Nanobody substitutions against a bacterial HigA-family addiction module antidote protein

Target, the HigA-family antidote protein: MYSLKRKPTHPGEILKKDFLEPLELTQTALAKELNTTFRTINELMNEKRNISPEMAIKLSRYFGTTVELWLNLQNQYDIHKINAKKSKTLERIKPYCKTHGKAA

Starting nanobody (both chains numbered sequentially): QVQLQESGGGLVQPGGSLRLSCAASGFTGVFFYESWVRQAPGEGREWVSSIFVNSGATLYADSVKGRFTIARDNVKNTLYLLMDSLKSDDTAVYYCAKTGFSIGSYRLEYYWGQGTQVTVSS

This is the structural model for those sequences.
Amino acid sequence: MYSLKRKPTHPGEILKKDFLEPLELTQTALAKELNTTFRTINELMNEKRNISPEMAIKLSRYFGTTVELWLNLQNQYDIHKINAKKSKTLERIKPYCKTHGKAA
Amino acid sequence: QVQLQESGGGLVQPGGSLRLSCAASGFTGVFFYESWVRQAPGEGREWVSSIFVNSGATLYADSVKGRFTIARDNVKNTLYLLMDSLKSDDTAVYYCAKTGFSIGSYRLEYYWGQGTQVTVSS
Repeated sequence: MYSLKRKPTHPGEILKKDFLEPLELTQTALAKELNTTFRTINELMNEKRNISPEMAIKLSRYFGTTVELWLNLQNQYDIHKINAKKSKTLERIKPYCKTHGKAA
Repeated sequence: QVQLQESGGGLVQPGGSLRLSCAASGFTGVFFYESWVRQAPGEGREWVSSIFVNSGATLYADSVKGRFTIARDNVKNTLYLLMDSLKSDDTAVYYCAKTGFSIGSYRLEYYWGQGTQVTVSS
């Protein structure tokens, strides 16, 4: 299935469907293990909160993933959201013009 | 004993297409994260694409975005890489990699296949 405008999955949905549900972990248990609040985890799962670098580190240590996994998922989601807004401010930014830069 | 077996590689002309497959045997747990990684002659390994089994989320390296598609057949537990608009610099051995949990374990286990050769040449 191909889609030109497919929305990336929010990192919270990935955390829920690929980690918590298969491992039968509750949000309360995860919050305890990560030394954070239930509200923080719940907001992440409900797409009301982004994964911060600190949270990415916590998730990587707990689940044994890389930190980059979580950061890349969040960046992919954020870049898509920004591009979907089609901001006129962003579209007005011109590429830097080099005098003699060229590929061979 | 867990084994990953790639197939579908071969010789193809520039602009052509291939579909790689990867089947697993001997694993009694659940894979949740599956990837394609390639290695060109004399080069290090380069990550190509990944898929999360349950959410369906996909990630692509910039070099293949828009040309390659990662997919799974969840019934057969088979991972695919659909490669379109192939270029000579796509020539490499393509490896399947799968990450999962064995039954009764919360430790991540990592498995690699033997690789399948893809050659893009006129």

All structures and binding changes here were computed by a model, and none was measured.

Round 1 made the substitution F32L in CDR1, and with it in place the binder was predicted to bind far more tightly. Phenylalanine had packed only against target F19, whereas leucine also reached P22 and L23. The binder's neighbouring Y33 gained contacts with target F19 and T65. The smaller, branched side chain probably fitted this nonpolar patch better, and the variant became the incumbent, the design on which further substitutions were made.

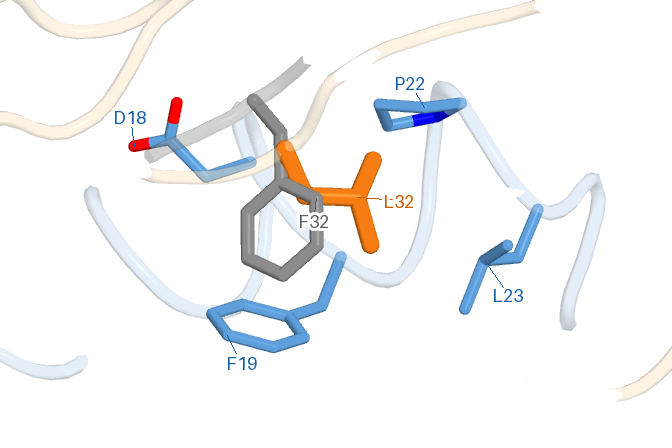
F32L beside target D18, F19, P22 and L23, with the old side chain gray, the new one orange and target residues blue. Only one of the repeated predictions is pictured each time, with dashes for its possible hydrogen bonds; some don't hold up in repeat predictions, and the text doesn't count them.

Round 2, N54D in CDR2, gave a large loss in predicted affinity. N54 had lain against target K17 and made hydrogen bonds, involving backbone atoms, with K17 and D18. With aspartate the binder docked differently, and the residue only grazed target T66. Repulsion from the target's acidic D18 was a plausible cause.

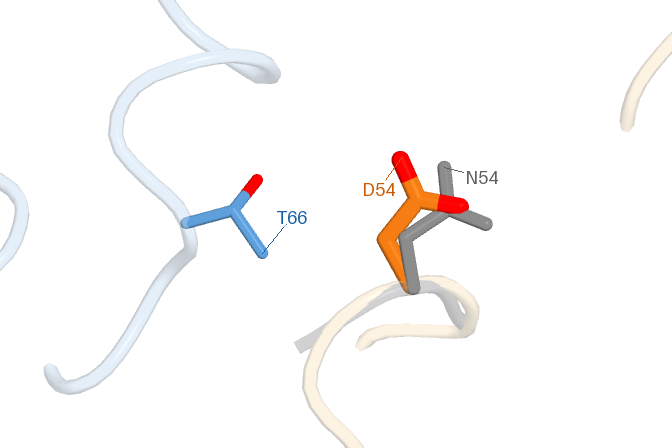
N54D near target T66, with the old binder laid onto the new pose.

Round 3 tried Y33E/S55T, which would be expected to bind far more weakly than the incumbent. Glutamate lost the tyrosine's packing against target F19, T65 and L69. Threonine in CDR2 kept the serine's hydrogen bonds to target D18 and added contacts with E13 and I14. The missing aromatic ring was therefore the likelier cause, although neither substitution was tested alone.

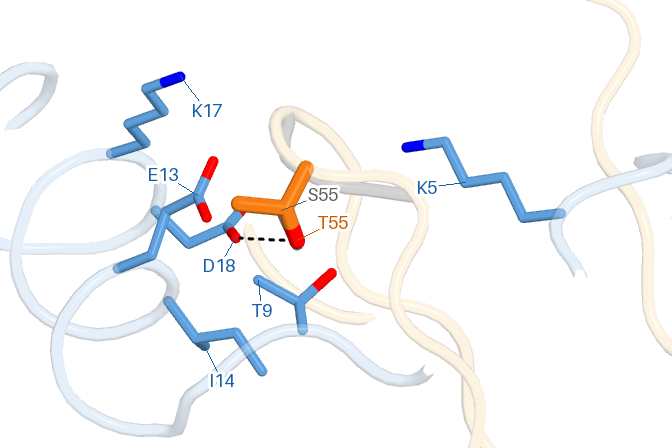
S55T among target E13, I14, K17 and D18.

Under L59Y, in round 4, predicted binding was severely impaired. This CDR2 leucine had rested on the target's helical residues N72, L73 and Q76, and the variant could not be placed reliably. Tyrosine may have been too bulky for that surface.

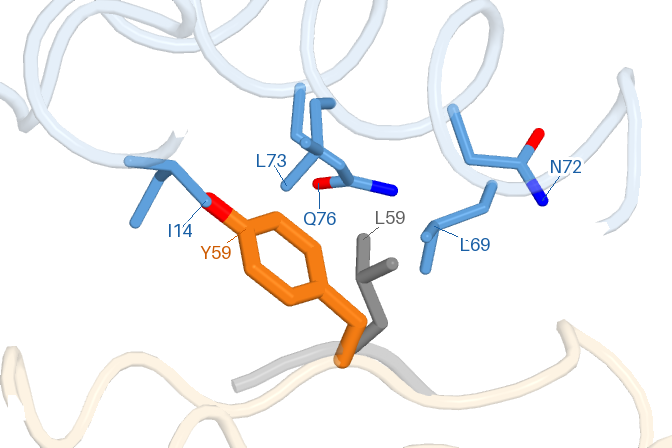
L59Y beside target N72, L73 and Q76.

Once S55T/L59Y was introduced in round 5, the binder was predicted to hold the target far more loosely. No dependable binding geometry emerged. Because L59Y had behaved this way alone, the result showed only that threonine at position 55 did not rescue it.

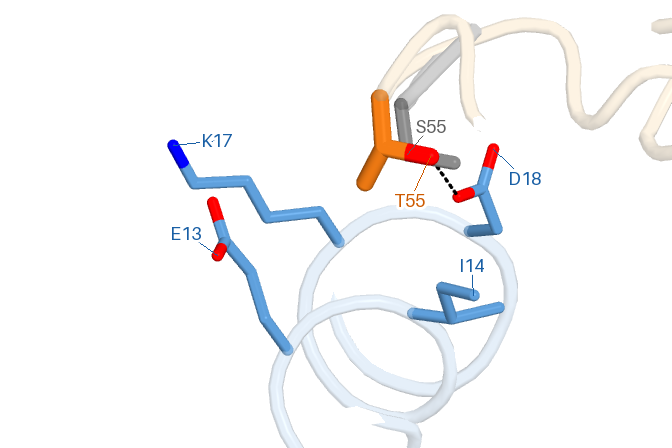
S55T with target E13, I14, K17 and D18.

In round 6, F52I/T58Q led to a steep fall in predicted affinity. F52 in CDR2 had touched target I14, D18, F19, L69 and L73, bridging two helical stretches, while T58 made a backbone hydrogen bond to target Q76. The variant's placement was uncertain. Since a backbone bond can survive a change of side chain, suspicion fell mainly on the loss of the broad phenyl ring.

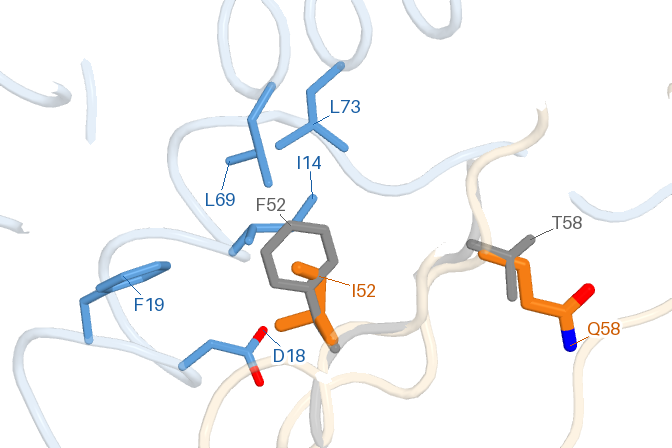
F52I/T58Q laid onto the earlier pose, with target I14, D18, F19, L69 and L73.

One would expect the round 7 variant, F52S/N54Y, to bind much more weakly than the incumbent. It removed the same ring and put a bulky residue where N54 had met target K17 and D18. The modelled complex was unreliable, and the two effects could not be separated.

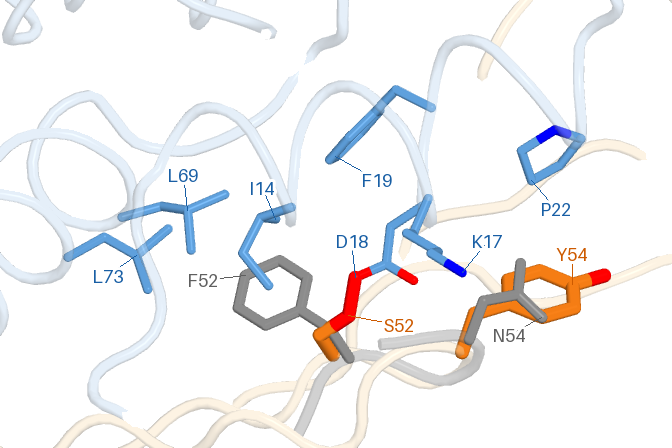
F52S/N54Y among target I14, K17, D18, F19, L69 and L73.

Modelled binding under S55Y, in round 8, was greatly reduced. Serine had sat against target K17 and hydrogen-bonded to D18 through both backbone and side chain, but the variant found no convincing pose. Tyrosine carries its hydroxyl much farther from the backbone, and probably could not reproduce this close fit. The incumbent still carried F32L alone.

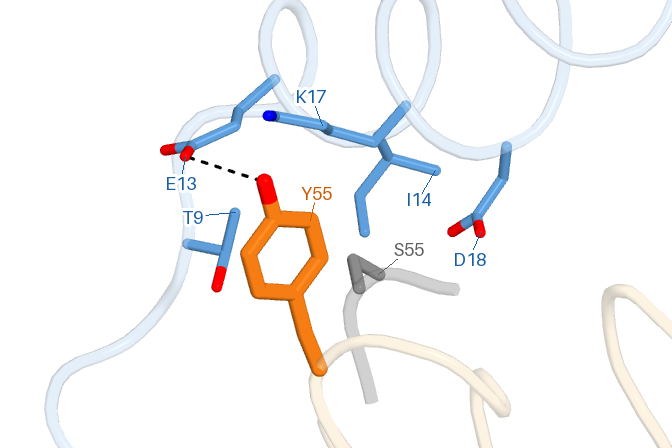
S55Y near target T9, E13, I14, K17 and D18.

With N54R/G56K in place in round 9, the binder was predicted to bind more tightly. Arginine kept the hydrogen bonds with target K17 and D18, added packing against P22 and formed a salt bridge with E21. K56 merely brushed target R6, where glycine had made no stable contact. Target P22 also exchanged its contact with binder L32 for one with F101. The salt bridge was the most plausible source of the gain, though it was not isolated, and both substitutions entered the incumbent.

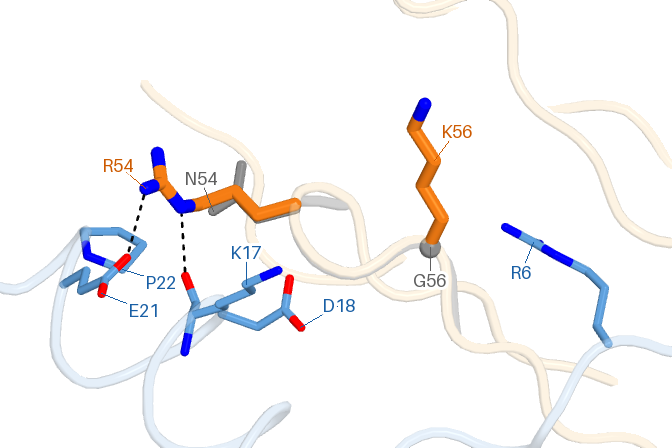
N54R/G56K with target R6, K17, D18, E21 and P22.

Round 10, F52K, produced a large predicted loss of affinity. No trustworthy pose remained once the ring lying against target I14, F19, L69 and L73 was gone. Lysine presumably both gave up that packing and brought a charge to a nonpolar surface. This single substitution supported the reading of rounds 6 and 7.

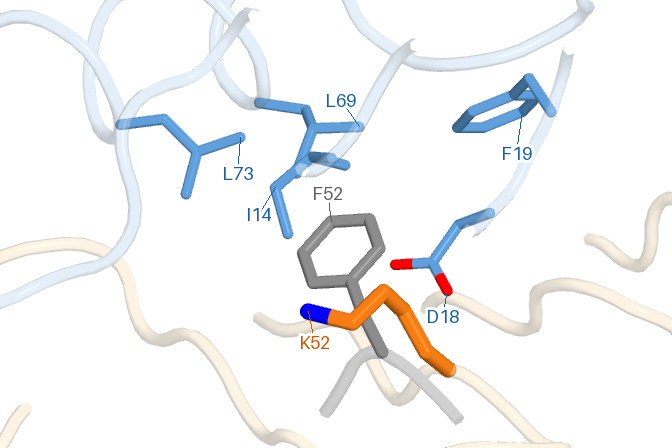
F52K facing target I14, D18, F19, L69 and L73.

In round 11, Y33F/S55G was expected to bind far more weakly than the incumbent. Phenylalanine kept target L69 but lost F19 and T65. Glycine made backbone hydrogen bonds to target T9 and D18, but lacked the serine's side-chain bond to D18. Binder R54 also lost its salt bridge. Each substitution removed a hydroxyl, and either could have mattered.

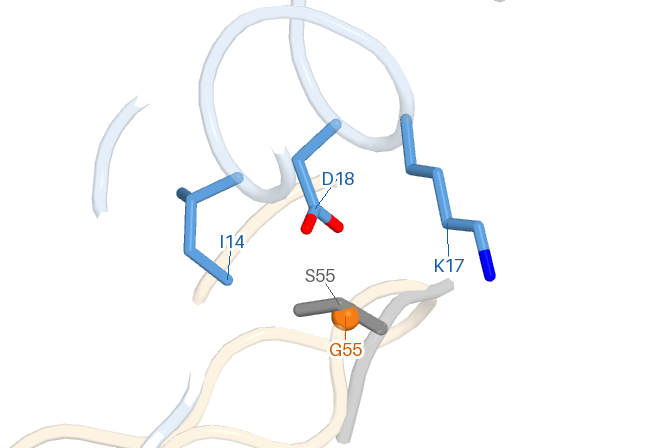
S55G beside target I14, K17 and D18.

Under L32F/L59Y, in round 12, computed binding was strongly impaired. The pose shifted: position 32 traded target L23 for D18, position 59 lost target N72, and binder Y33 and F52 both lost target F19. This agreed with rounds 1 and 4, which had each favored leucine over an aromatic residue.

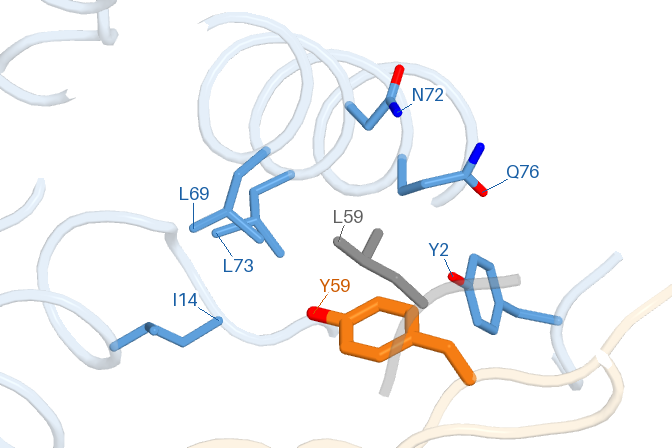
L59Y among target I14, L69, N72, L73 and Q76.

Once Y33L/T58Y was made in round 13, the binder was predicted to bind much more loosely. L33 retained only target L69, losing F19 and T65. Y58 kept the backbone bond to target Q76 and added packing against L4 and R6, while binder L32 and L108 lost target L23. New contacts at the edge of the site apparently could not repay those lost nearer its centre.

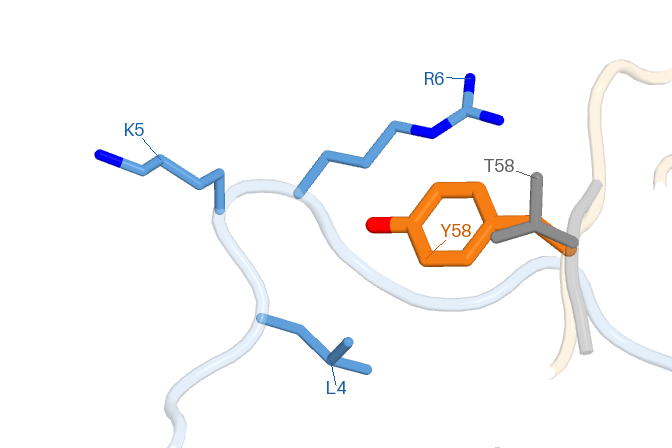
T58Y near target L4, K5 and R6.

Round 14, F101K/Y110E in CDR3, gave a gain in predicted affinity, and the variant became the incumbent. Lysine kept the phenylalanine's contact with target L23 but lost P22. Glutamate gave up the tyrosine's hydrogen bond to the backbone of target F63 and its packing against G64. Contacts were only lost, so they did not explain the gain, and neither substitution could be credited alone.

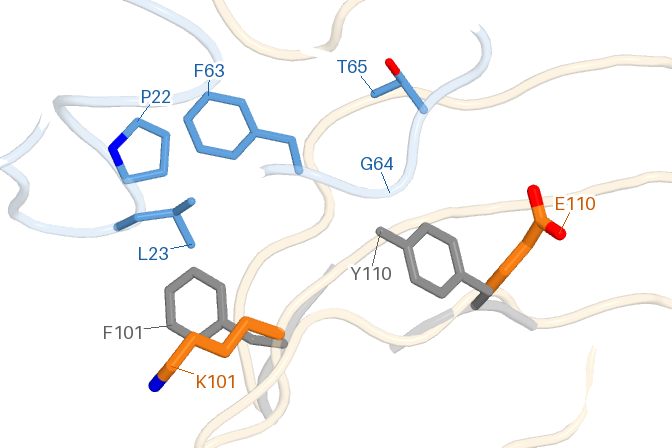
F101K/Y110E with target P22, L23, F63, G64 and T65.

One would expect R54Y/L108N, from round 15, to bind more weakly than the incumbent. Tyrosine kept the backbone bond to target D18 and packing against P22, but lost K17 and the E21 salt bridge. In CDR3, leucine had packed against target L23 and F63, whereas the polar asparagine only skimmed F63 and G64. Either change could have accounted for the decline.

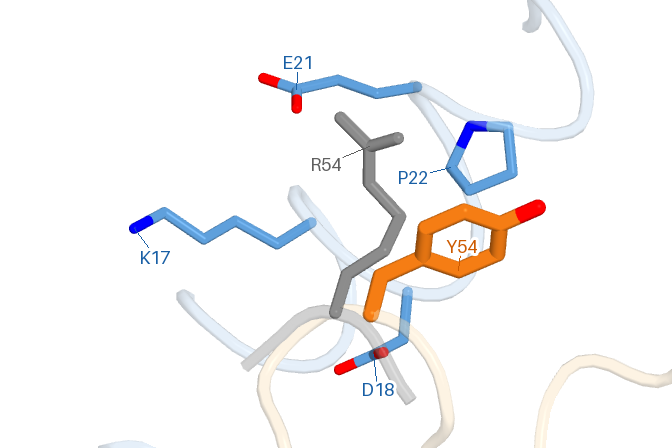
R54Y beside target K17, D18, E21 and P22.

Predicted binding under L32W/F52Y, in round 16, was sharply impaired. Both original side chains had touched target F19, and the variant had no well-defined pose. Enlarging both may have crowded that part of the interface.

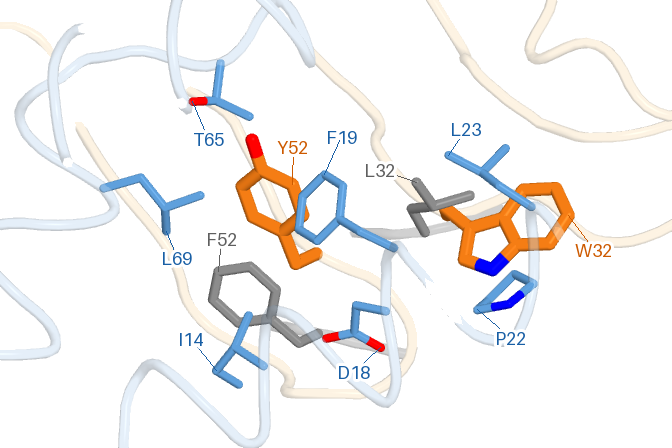
L32W/F52Y among target I14, D18, F19, P22, L23, T65 and L69.

The best design was the round 14 incumbent, F32L/N54R/G56K/F101K/Y110E. Its interface was modelled with confidence, and it was predicted to bind far better than the start.

Its sequence: QVQLQESGGGLVQPGGSLRLSCAASGFTGVFLYESWVRQAPGEGREWVSSIFVRSKATLYADSVKGRFTIARDNVKNTLYLLMDSLKSDDTAVYYCAKTGKSIGSYRLEEYWGQGTQVTVSS

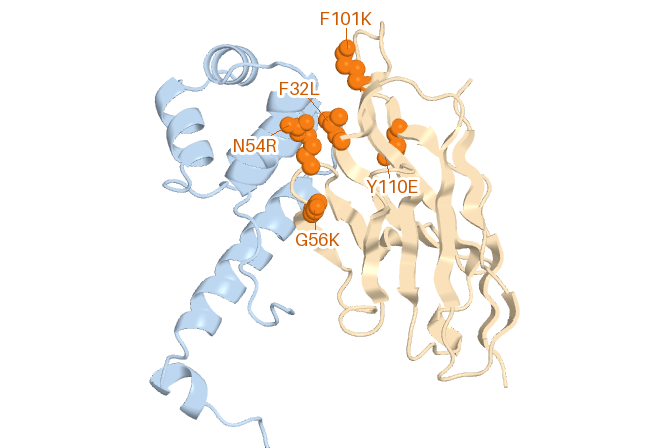
The final complex, target pale blue and binder pale orange, with side chains that differ from the start as orange spheres.

Overall, the predictions favored a binder that covered the target's nonpolar surface around F19, L23, L69 and L73 with closely fitted side chains: phenylalanine at binder position 52, tyrosine at 33, and leucine at 32, 59 and, less certainly, 108. Along target K17, D18 and E21, they favored a small hydrogen-bonding serine at 55 and a long, positive arginine at 54, supported by backbone hydrogen bonds from binder V53 to target D18 and from binder T58 to target Q76. The binder's R54, K56, K101 and E110 were each introduced as half of a pair, so their individual worth remained open. The changes to avoid were aromatic bulk at 32, 55 or 59, a negative charge at 54, replacement of F52 and, on the evidence of paired substitutions only, replacement of Y33.